# A minibinder against a Nitrospirota universal stress protein

The starting design is a 64-residue minibinder that lays a helix and a strand against a universal stress protein from Nitrospirota.

Target sequence: MTPRRILVATDFSECSNDAIESAVGLAACFSAELFLLHVFEPPFYTLEGREARIHPEVDRWVRELREKESKKLDGKVEAVKRQGVNVRPYFKEGSPLVEILKVAEEIGADLVVLGTHGRTGMDRFVMGSVAERVTRKAPCSVLIIREKHPGGG

Starting binder: QYIKISELSEENRELFKNLKSYFKKEKYPKIDLLLVLREYDEDGKIKGTLAIHLDDDDEVKVIN

Here is the predicted structure of the unmutated complex.
């Protein structure tokens, strides 16, 4: 098959930028539609995640962070549009695994593109966990992008 | 863990070849590419998951 509906997820890390670059090139090459997804994961300042509404200052901080990440996604989408690729943004809130799988199903993705590194202090561990689970559960093929690090290992 | 390209489903074989051709042509030297494919049984259930490196000319596959 030739990819026609490509989903790429970003957490704004260097590795996810490589994933976007690869997905954009594929979309241009195969005249595919590109779906650029970011999953905002609310901070766990409460044990259940719902107690953020108990304290107004935390609630405001989460809203400001969400807006900041939404603007980052908009900037990425604009950059992709300037490259002449048909791109649609998806901004979701929740668990990256759950939302990536839901959007892949929603759009009928035939290829999901992910990086292996995330934005946490143990980037390889976090990205490996989400990427591994997506590859096991995705309804379509998955392309995993990993940086070659000549001295980094 | 060897599987020949001819043993893939037609859809997966075509996808692998298209992606491999693209990335060889575009020369992405600073990244590794791992393509993960799903093989299905006659009932439409997943019978296997395959991982294939696109940058390598080797046809080595990892079955999960």

All structures and binding effects described here are computed, not observed in experiments.

The binder's first strand pairs with the target's last strand, with backbone hydrogen bonds from Asp32, Leu34 and Val36 to target Arg146, Ile144 and Val142. Its first helix runs from the target's N-terminus to a target helix, where binder Leu19, Tyr22 and Phe23 gather around target Leu26. Every mutation is in the binder, and each mutant is made from the working design, meaning the best so far.

## The paired strand and the loop before it

What does Asp32→Glu do in the first strand? The mutant ranks better than the start and becomes the working design. Glu32 keeps the backbone hydrogen bond and salt bridge to target Arg146 and still lies against target Lys148, while binder Asp55 loses its salt bridge to that lysine. The longer side chain may reach the arginine more comfortably, but the contacts show no clear reason for the gain.

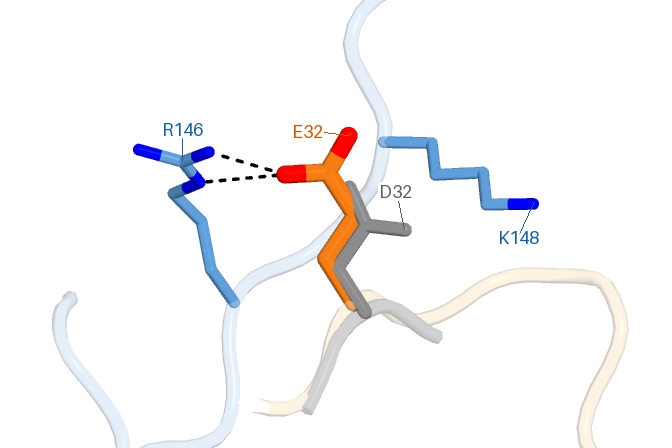
Asp32→Glu beside target Arg146 and Lys148, with the old side chain gray, the new one orange and target residues blue. Throughout, dashed lines are the polar contacts of just the one model drawn; only those that persist from model to model count as bonds in the text.

How does Lys30→His/Thr49→Gln, in the loop and second strand, compare? It is more likely to bind, by the model, and both mutations are carried forward. His30 retains the backbone link to target Lys148 and adds a hydrogen bond to target Asp18. Gln49 grazes target Thr135, where threonine had no lasting contact, and binder Arg38 gains a backbone hydrogen bond to target Ser141. The added bonds may help, though neither mutation can be credited alone.

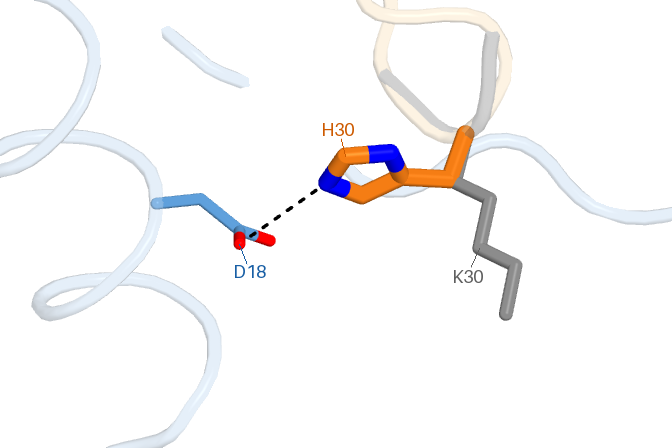
Lys30→His with target Asp18.

What follows from Leu35→Lys in the middle of the first strand? This mutant scores far below the working design. Leucine makes only light contact with target Leu111, Val142 and Leu143, yet with lysine the binder cannot be placed reliably. Those neighbours are all hydrophobic, so the likely cost is burying a charge with no partner.

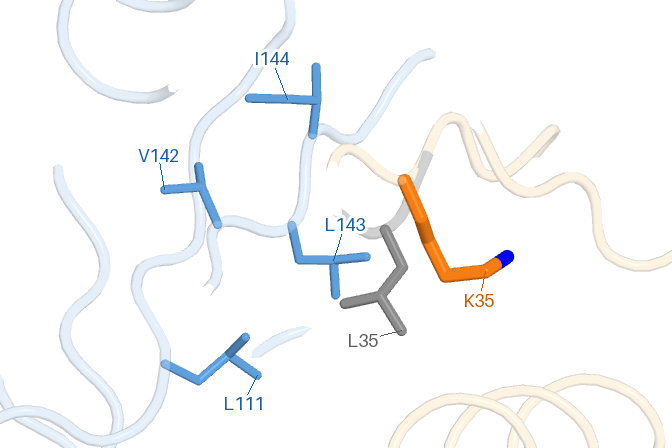
Leu35→Lys among target Leu111, Val142, Leu143 and Ile144.

## The helix face and the neighbouring strand

Where does Phe23→Ile/Leu35→Met rank, changing helix and strand together? It ranks far worse, and no dependable binding arrangement emerges. Phe23 ordinarily spans target Ser22, Leu26 and Leu143, and binder Leu35 borders the same patch. Both replacements are hydrophobic, which suggests that shape matters too, although their effects cannot be separated.

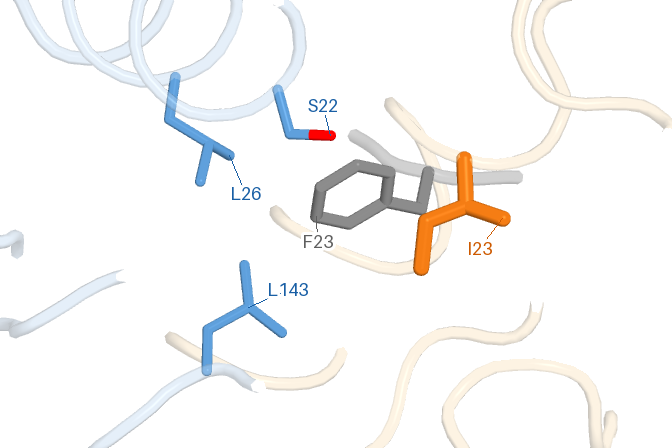
Phe23→Ile with target Ser22, Leu26 and Leu143.

What about Leu15→Arg, earlier in the helix? By the model, binding becomes far less likely. Leucine rests on target Met1 and Pro3, whereas the arginine mutant has no well-defined position on the target. A long, charged side chain probably suits this small nonpolar surface poorly.

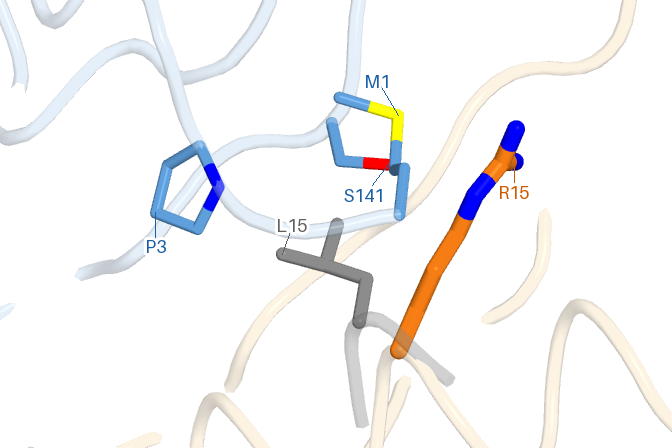
Leu15→Arg laid onto the earlier design's pose, near target Met1, Pro3 and Ser141.

How does Phe23→Met fare on its own? It scores far below the working design, and the complex is no longer predicted with confidence. Methionine is nonpolar but flexible, and it lacks a broad, flat face. The space between target Ser22, Leu26 and Leu143 appears to favor the rigid ring.

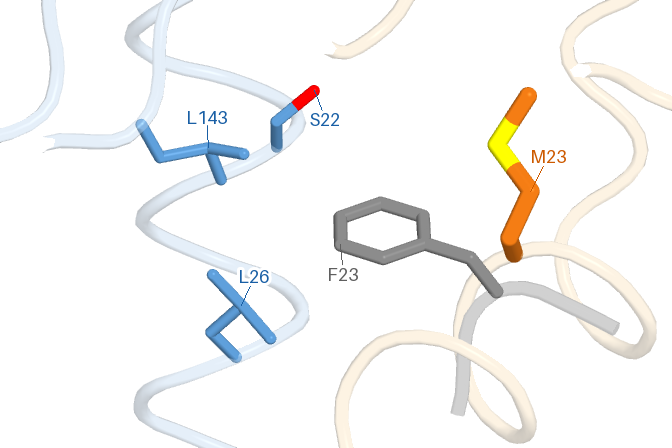
Phe23→Met beside target Ser22, Leu26 and Leu143.

What is the effect of Leu34→Phe/His53→Gln, in the first and second strands? The pair scores above the working design and takes its place. Phe34 preserves the backbone hydrogen bond with target Ile144 and now leans on target Arg146, while position 53 has no steady target contact before or after. Binder Leu19 also picks up target Pro3, and binder Arg38 loses its bond to target Ala138. An aromatic ring against arginine is a plausible benefit, but Gln53 could contribute through the binder's fold.

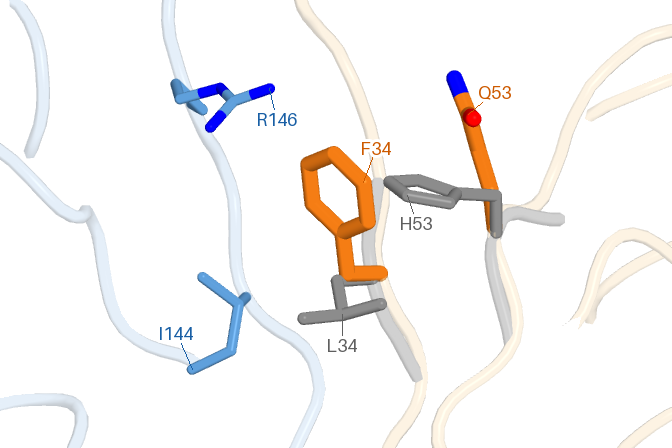
Leu34→Phe/His53→Gln, with target Ile144 and Arg146.

What happens with Tyr22→Ile/Phe23→Lys in the helix? The mutant is far less likely to bind, by the model, and finds no convincing seat. The original rings cover the target helix from Ser22 to Phe30 and reach target Leu143. Shrinking one and replacing the other with a charge presumably dismantles that largely nonpolar cover.

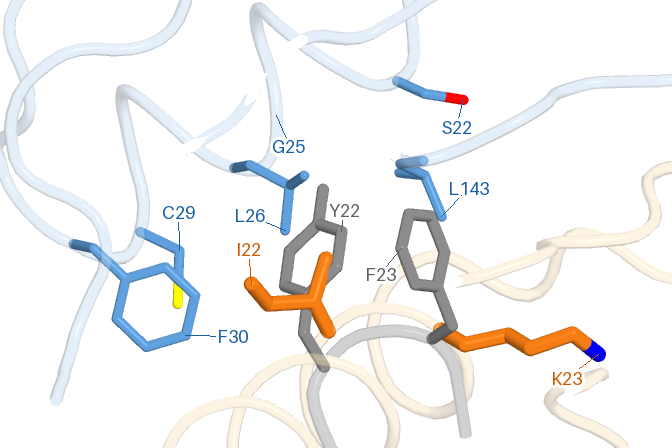
Tyr22→Ile/Phe23→Lys laid onto the earlier design's pose, with target Ser22, Gly25, Leu26, Cys29, Phe30 and Leu143.

## Along and around the target's last strand

How does the first strand respond to Leu33→Pro/Arg38→Pro? The result ranks far worse. Leu33 sits against target Leu143 and Ile145, which Pro33 only skims. Arg38 hydrogen-bonds to target Thr135, Arg136 and Ser141, whereas Pro38 holds no steady contact, and binder Tyr40 also loses its bond to target Cys140. Proline lacks a backbone NH and restricts the chain, so strand distortion may compound the loss of the side chains.

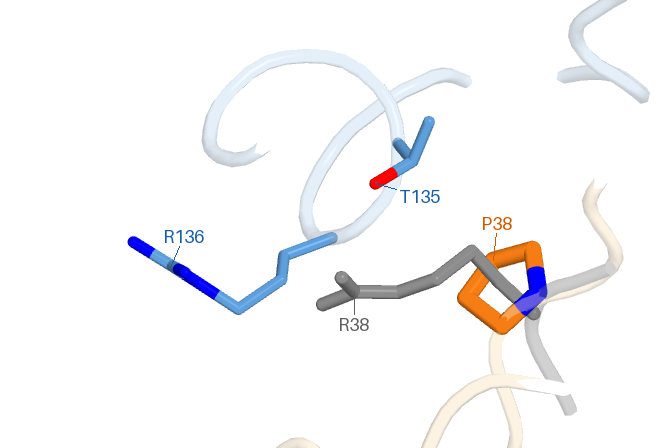
Arg38→Pro near target Thr135 and Arg136, with the old binder laid onto the new pose.

Where does Leu19→Phe/Phe34→Leu, in the helix and first strand, leave the design? It scores far below the working design, with its placement uncertain. Leu19 had fitted against target Pro3, Leu26 and Leu111, and Phe34 against target Arg146. Earlier designs dock with leucine at 34, so crowding by the larger Phe19 is a reasonable suspicion, though this pair does not isolate it.

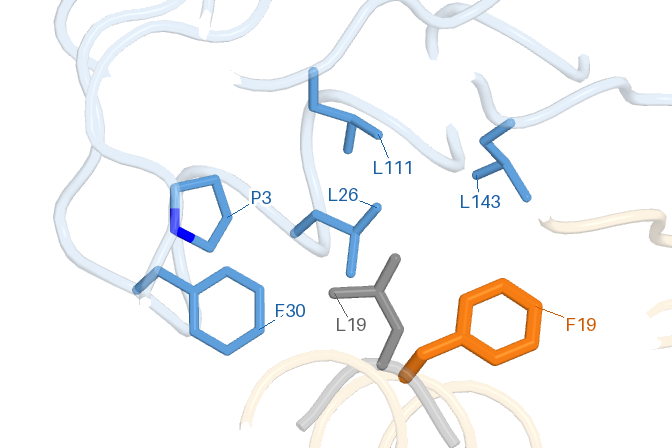
Leu19→Phe among target Pro3, Leu26, Phe30, Leu111 and Leu143.

What does Leu33→Pro do alone? It ranks worse, though less severely than the double proline mutant. Close packing on target Leu143 and Ile145 again fades to a light touch. Binder Tyr22 also loses target Phe30, and binder Arg38 its backbone bond to target Ser141. Leucine seems to offer both useful nonpolar reach and a backbone suited to a strand.

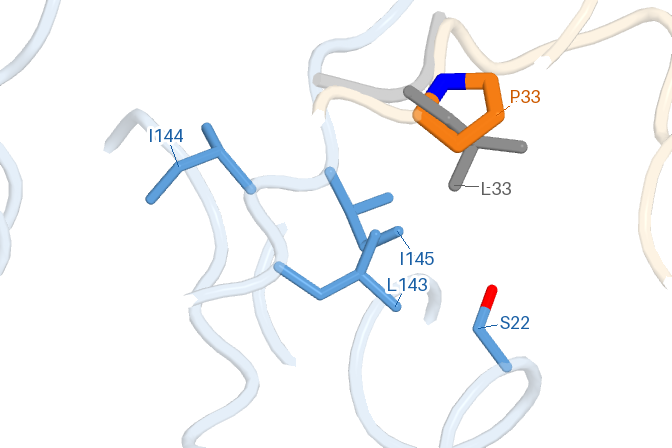
Leu33→Pro with target Ser22, Leu143, Ile144 and Ile145.

And Arg38→Pro alone? The model makes it less likely to bind than the working design. Proline keeps contact with target Cys140 but gives up the hydrogen bonds to the backbone of target Thr135 and Arg136, along with the bond to target Ser141. Packing shifts elsewhere too, with binder Leu33 leaving target Ile145. Each proline is therefore costly by itself, consistent with the larger drop when they are combined.

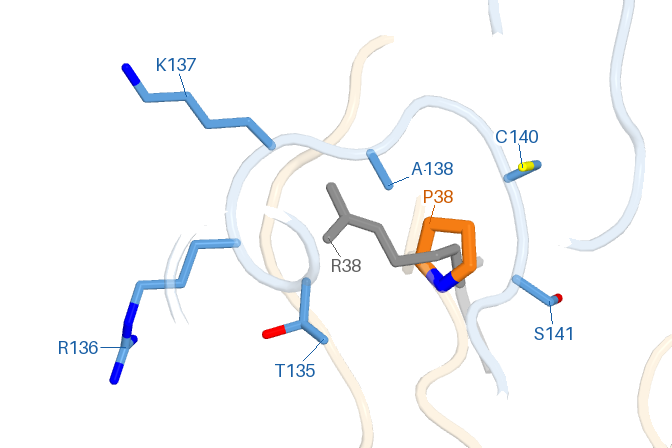
Arg38→Pro beside target Thr135, Arg136, Lys137, Ala138, Cys140 and Ser141.

What comes of Leu54→Gln, in the loop after the second strand? This mutant ranks far worse. Leucine just brushes target Leu143, and glutamine makes no lasting contact. Along the binder's helix, Glu14, Leu19 and Tyr22 lose packing on target Met1, Pro3 and Phe30 respectively, although binder Leu15 and Arg38 gain contacts. The small direct loss hardly explains the result, so Leu54 may help hold the binder's own helix and strands in position.

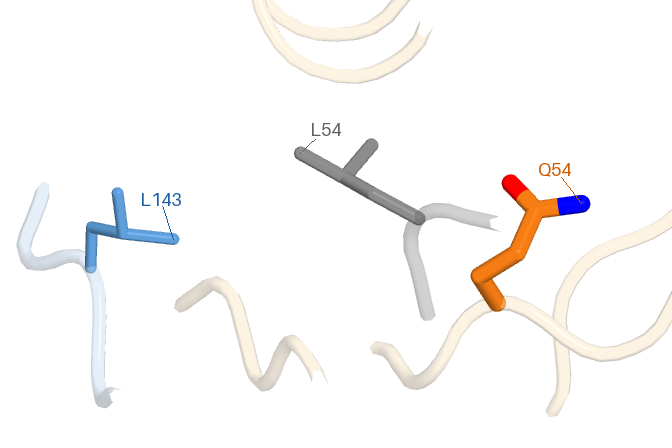
Leu54→Gln with target Leu143.

## The rim along the target helix

How does Tyr28→Lys, in the loop after the binder's helix, compare? It ranks about level with the working design, which keeps its tyrosine. Packing against target Glu21 gives way to a salt bridge with the same residue. Charge pairs near solvent often yield little net benefit because water already stabilizes both partners, which may explain the even trade.

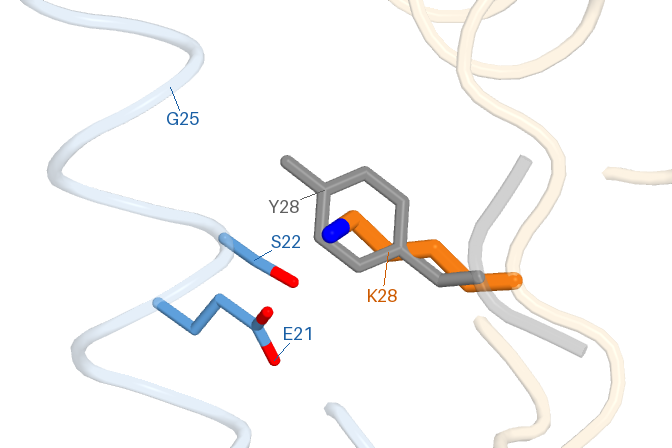
Tyr28→Lys with target Glu21, Ser22 and Gly25.

What if the mutant is Tyr22→Phe/Tyr28→Lys? It scores below the working design. Lys28 again pairs with target Glu21. Phe22 keeps target Gly25, Leu26 and Cys29 but loses target Phe30, and binder Leu33 slips off target Leu143. Since the lysine alone is roughly neutral, the decline points to Tyr22→Phe, at least in this combination. The hydroxyl may extend or position the ring's contact.

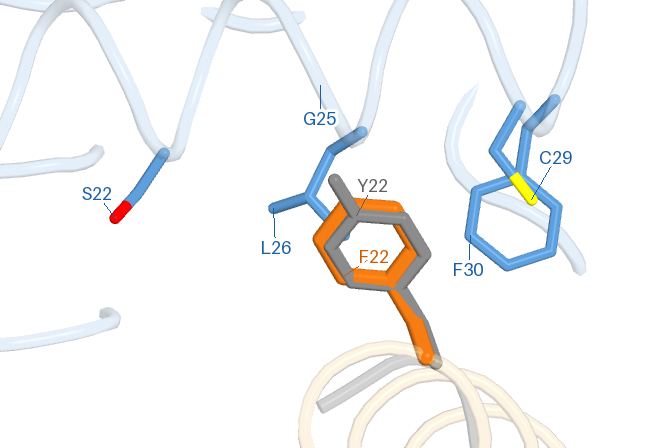
Tyr22→Phe against target Ser22, Gly25, Leu26, Cys29 and Phe30.

## The central patch and the target's N-terminus

What does Pro29→Val/Leu35→Gln do in the loop and first strand? Binding is far less likely, by the model, and no trustworthy complex forms. Pro29 had made a backbone hydrogen bond to target Lys148, and valine may loosen that loop. Gln35 would put a polar amide beside target Leu111, Val142 and Leu143. Either change could be responsible.

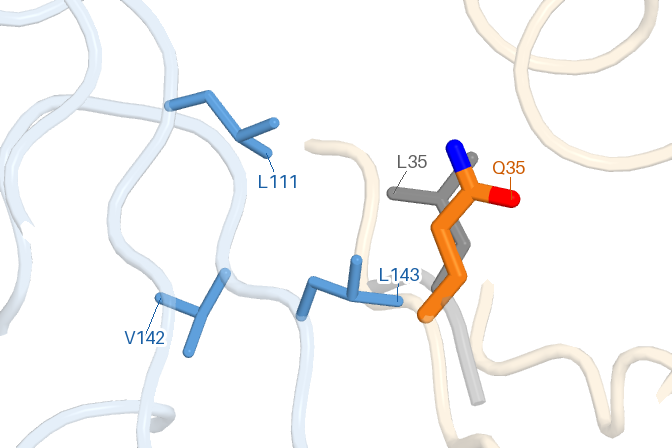
Leu35→Gln with target Leu111, Val142 and Leu143.

How does Glu11→Arg/Leu35→Asn, in the helix and first strand, turn out? It ranks far worse, leaving the binder's position unresolved. Glu11 had rested on target Met1 and bonded to it through the backbone, which arginine could in principle also do. A short, polar Asn35 in the hydrophobic patch is a likely liability, given the result with lysine there, but the charge reversal may also count.

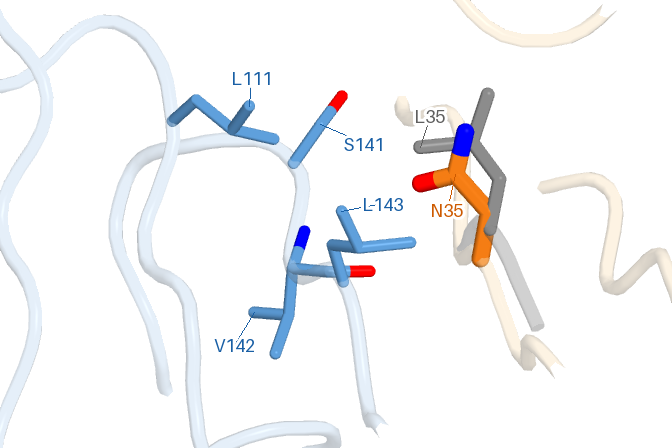
Leu35→Asn near target Leu111, Ser141, Val142 and Leu143.

What results from Asn12→Val/Leu15→Phe, both early in the helix? The mutant scores far below the working design and has no reliable docked arrangement. Both original residues lightly touch target Ser141, and Leu15 also grazes target Met1 and Pro3. Such slight contacts leave the drop unexplained. The ring may be too bulky here, or the branched valine may disturb the helix.

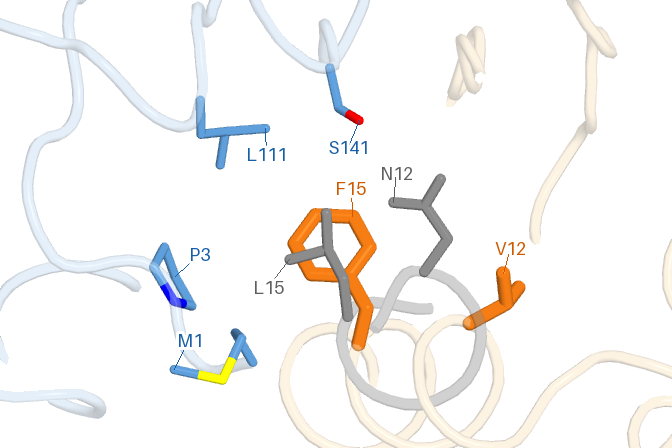
Asn12→Val/Leu15→Phe laid onto the earlier design's pose, with target Met1, Pro3, Leu111 and Ser141.

Where does Glu11→Gln/Leu35→Phe rank? It ranks far worse than the working design. Gln11 loses the backbone bond to target Met1 and scarcely reaches it. Phe35 presses on target Leu143 more fully than leucine does, and binder Phe34 and Asp56 gain contacts with target Ile144 and Lys148. However, binder Leu19 loses target Pro3, and binder Leu33 loses target Ile145. The larger ring may displace its neighbours, though its effect cannot be separated from that of Gln11.

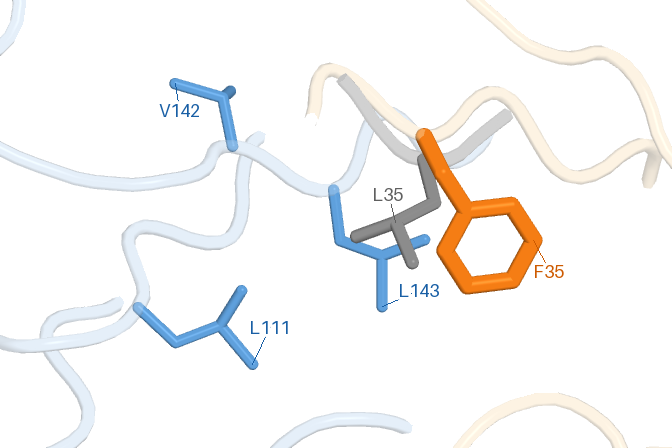
Leu35→Phe with target Leu111, Val142 and Leu143.

## The whole interface

The best design carries Lys30→His/Asp32→Glu/Leu34→Phe/Thr49→Gln/His53→Gln. It ranks far better than the start, and its interface is predicted with confidence.

Final binder: QYIKISELSEENRELFKNLKSYFKKEKYPHIELFLVLREYDEDGKIKGQLAIQLDDDDEVKVIN

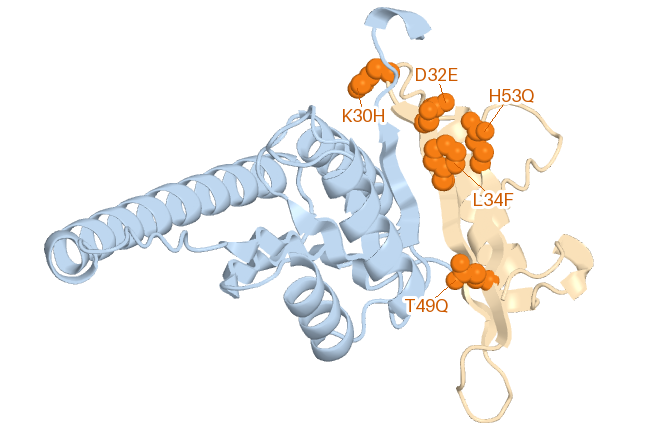
The final complex, with the target pale blue, the binder pale orange and side chains that differ from the start as orange spheres.

The predictions favor a binder that pairs a regular strand with target Val142, Ile144 and Arg146. That strand does best with leucine at 33 over target Leu143 and Ile145, leucine at 35 beside the hydrophobic patch, and arginine at 38 reaching the target's backbone. Beside target Arg146, glutamate is preferred to aspartate at binder position 32. An aromatic ring at 34, and a histidine at 30 that bonds to target Asp18, each belong to a favorable pair of mutations.

On the binder's helix, the predictions favor phenylalanine at 23 and tyrosine at 22 around target Leu26, with leucines at 15 and 19 toward the target's N-terminus. Binder Leu54 is worth keeping despite its slight contact, while position 28 accepts either tyrosine or lysine. The changes to avoid are proline in the paired strand, charged or polar replacements for the leucines at 15, 35 and 54, and loss of the ring at 23. Extra bulk at 15, 19 or 35 also looks unpromising, although it appears only alongside other mutations.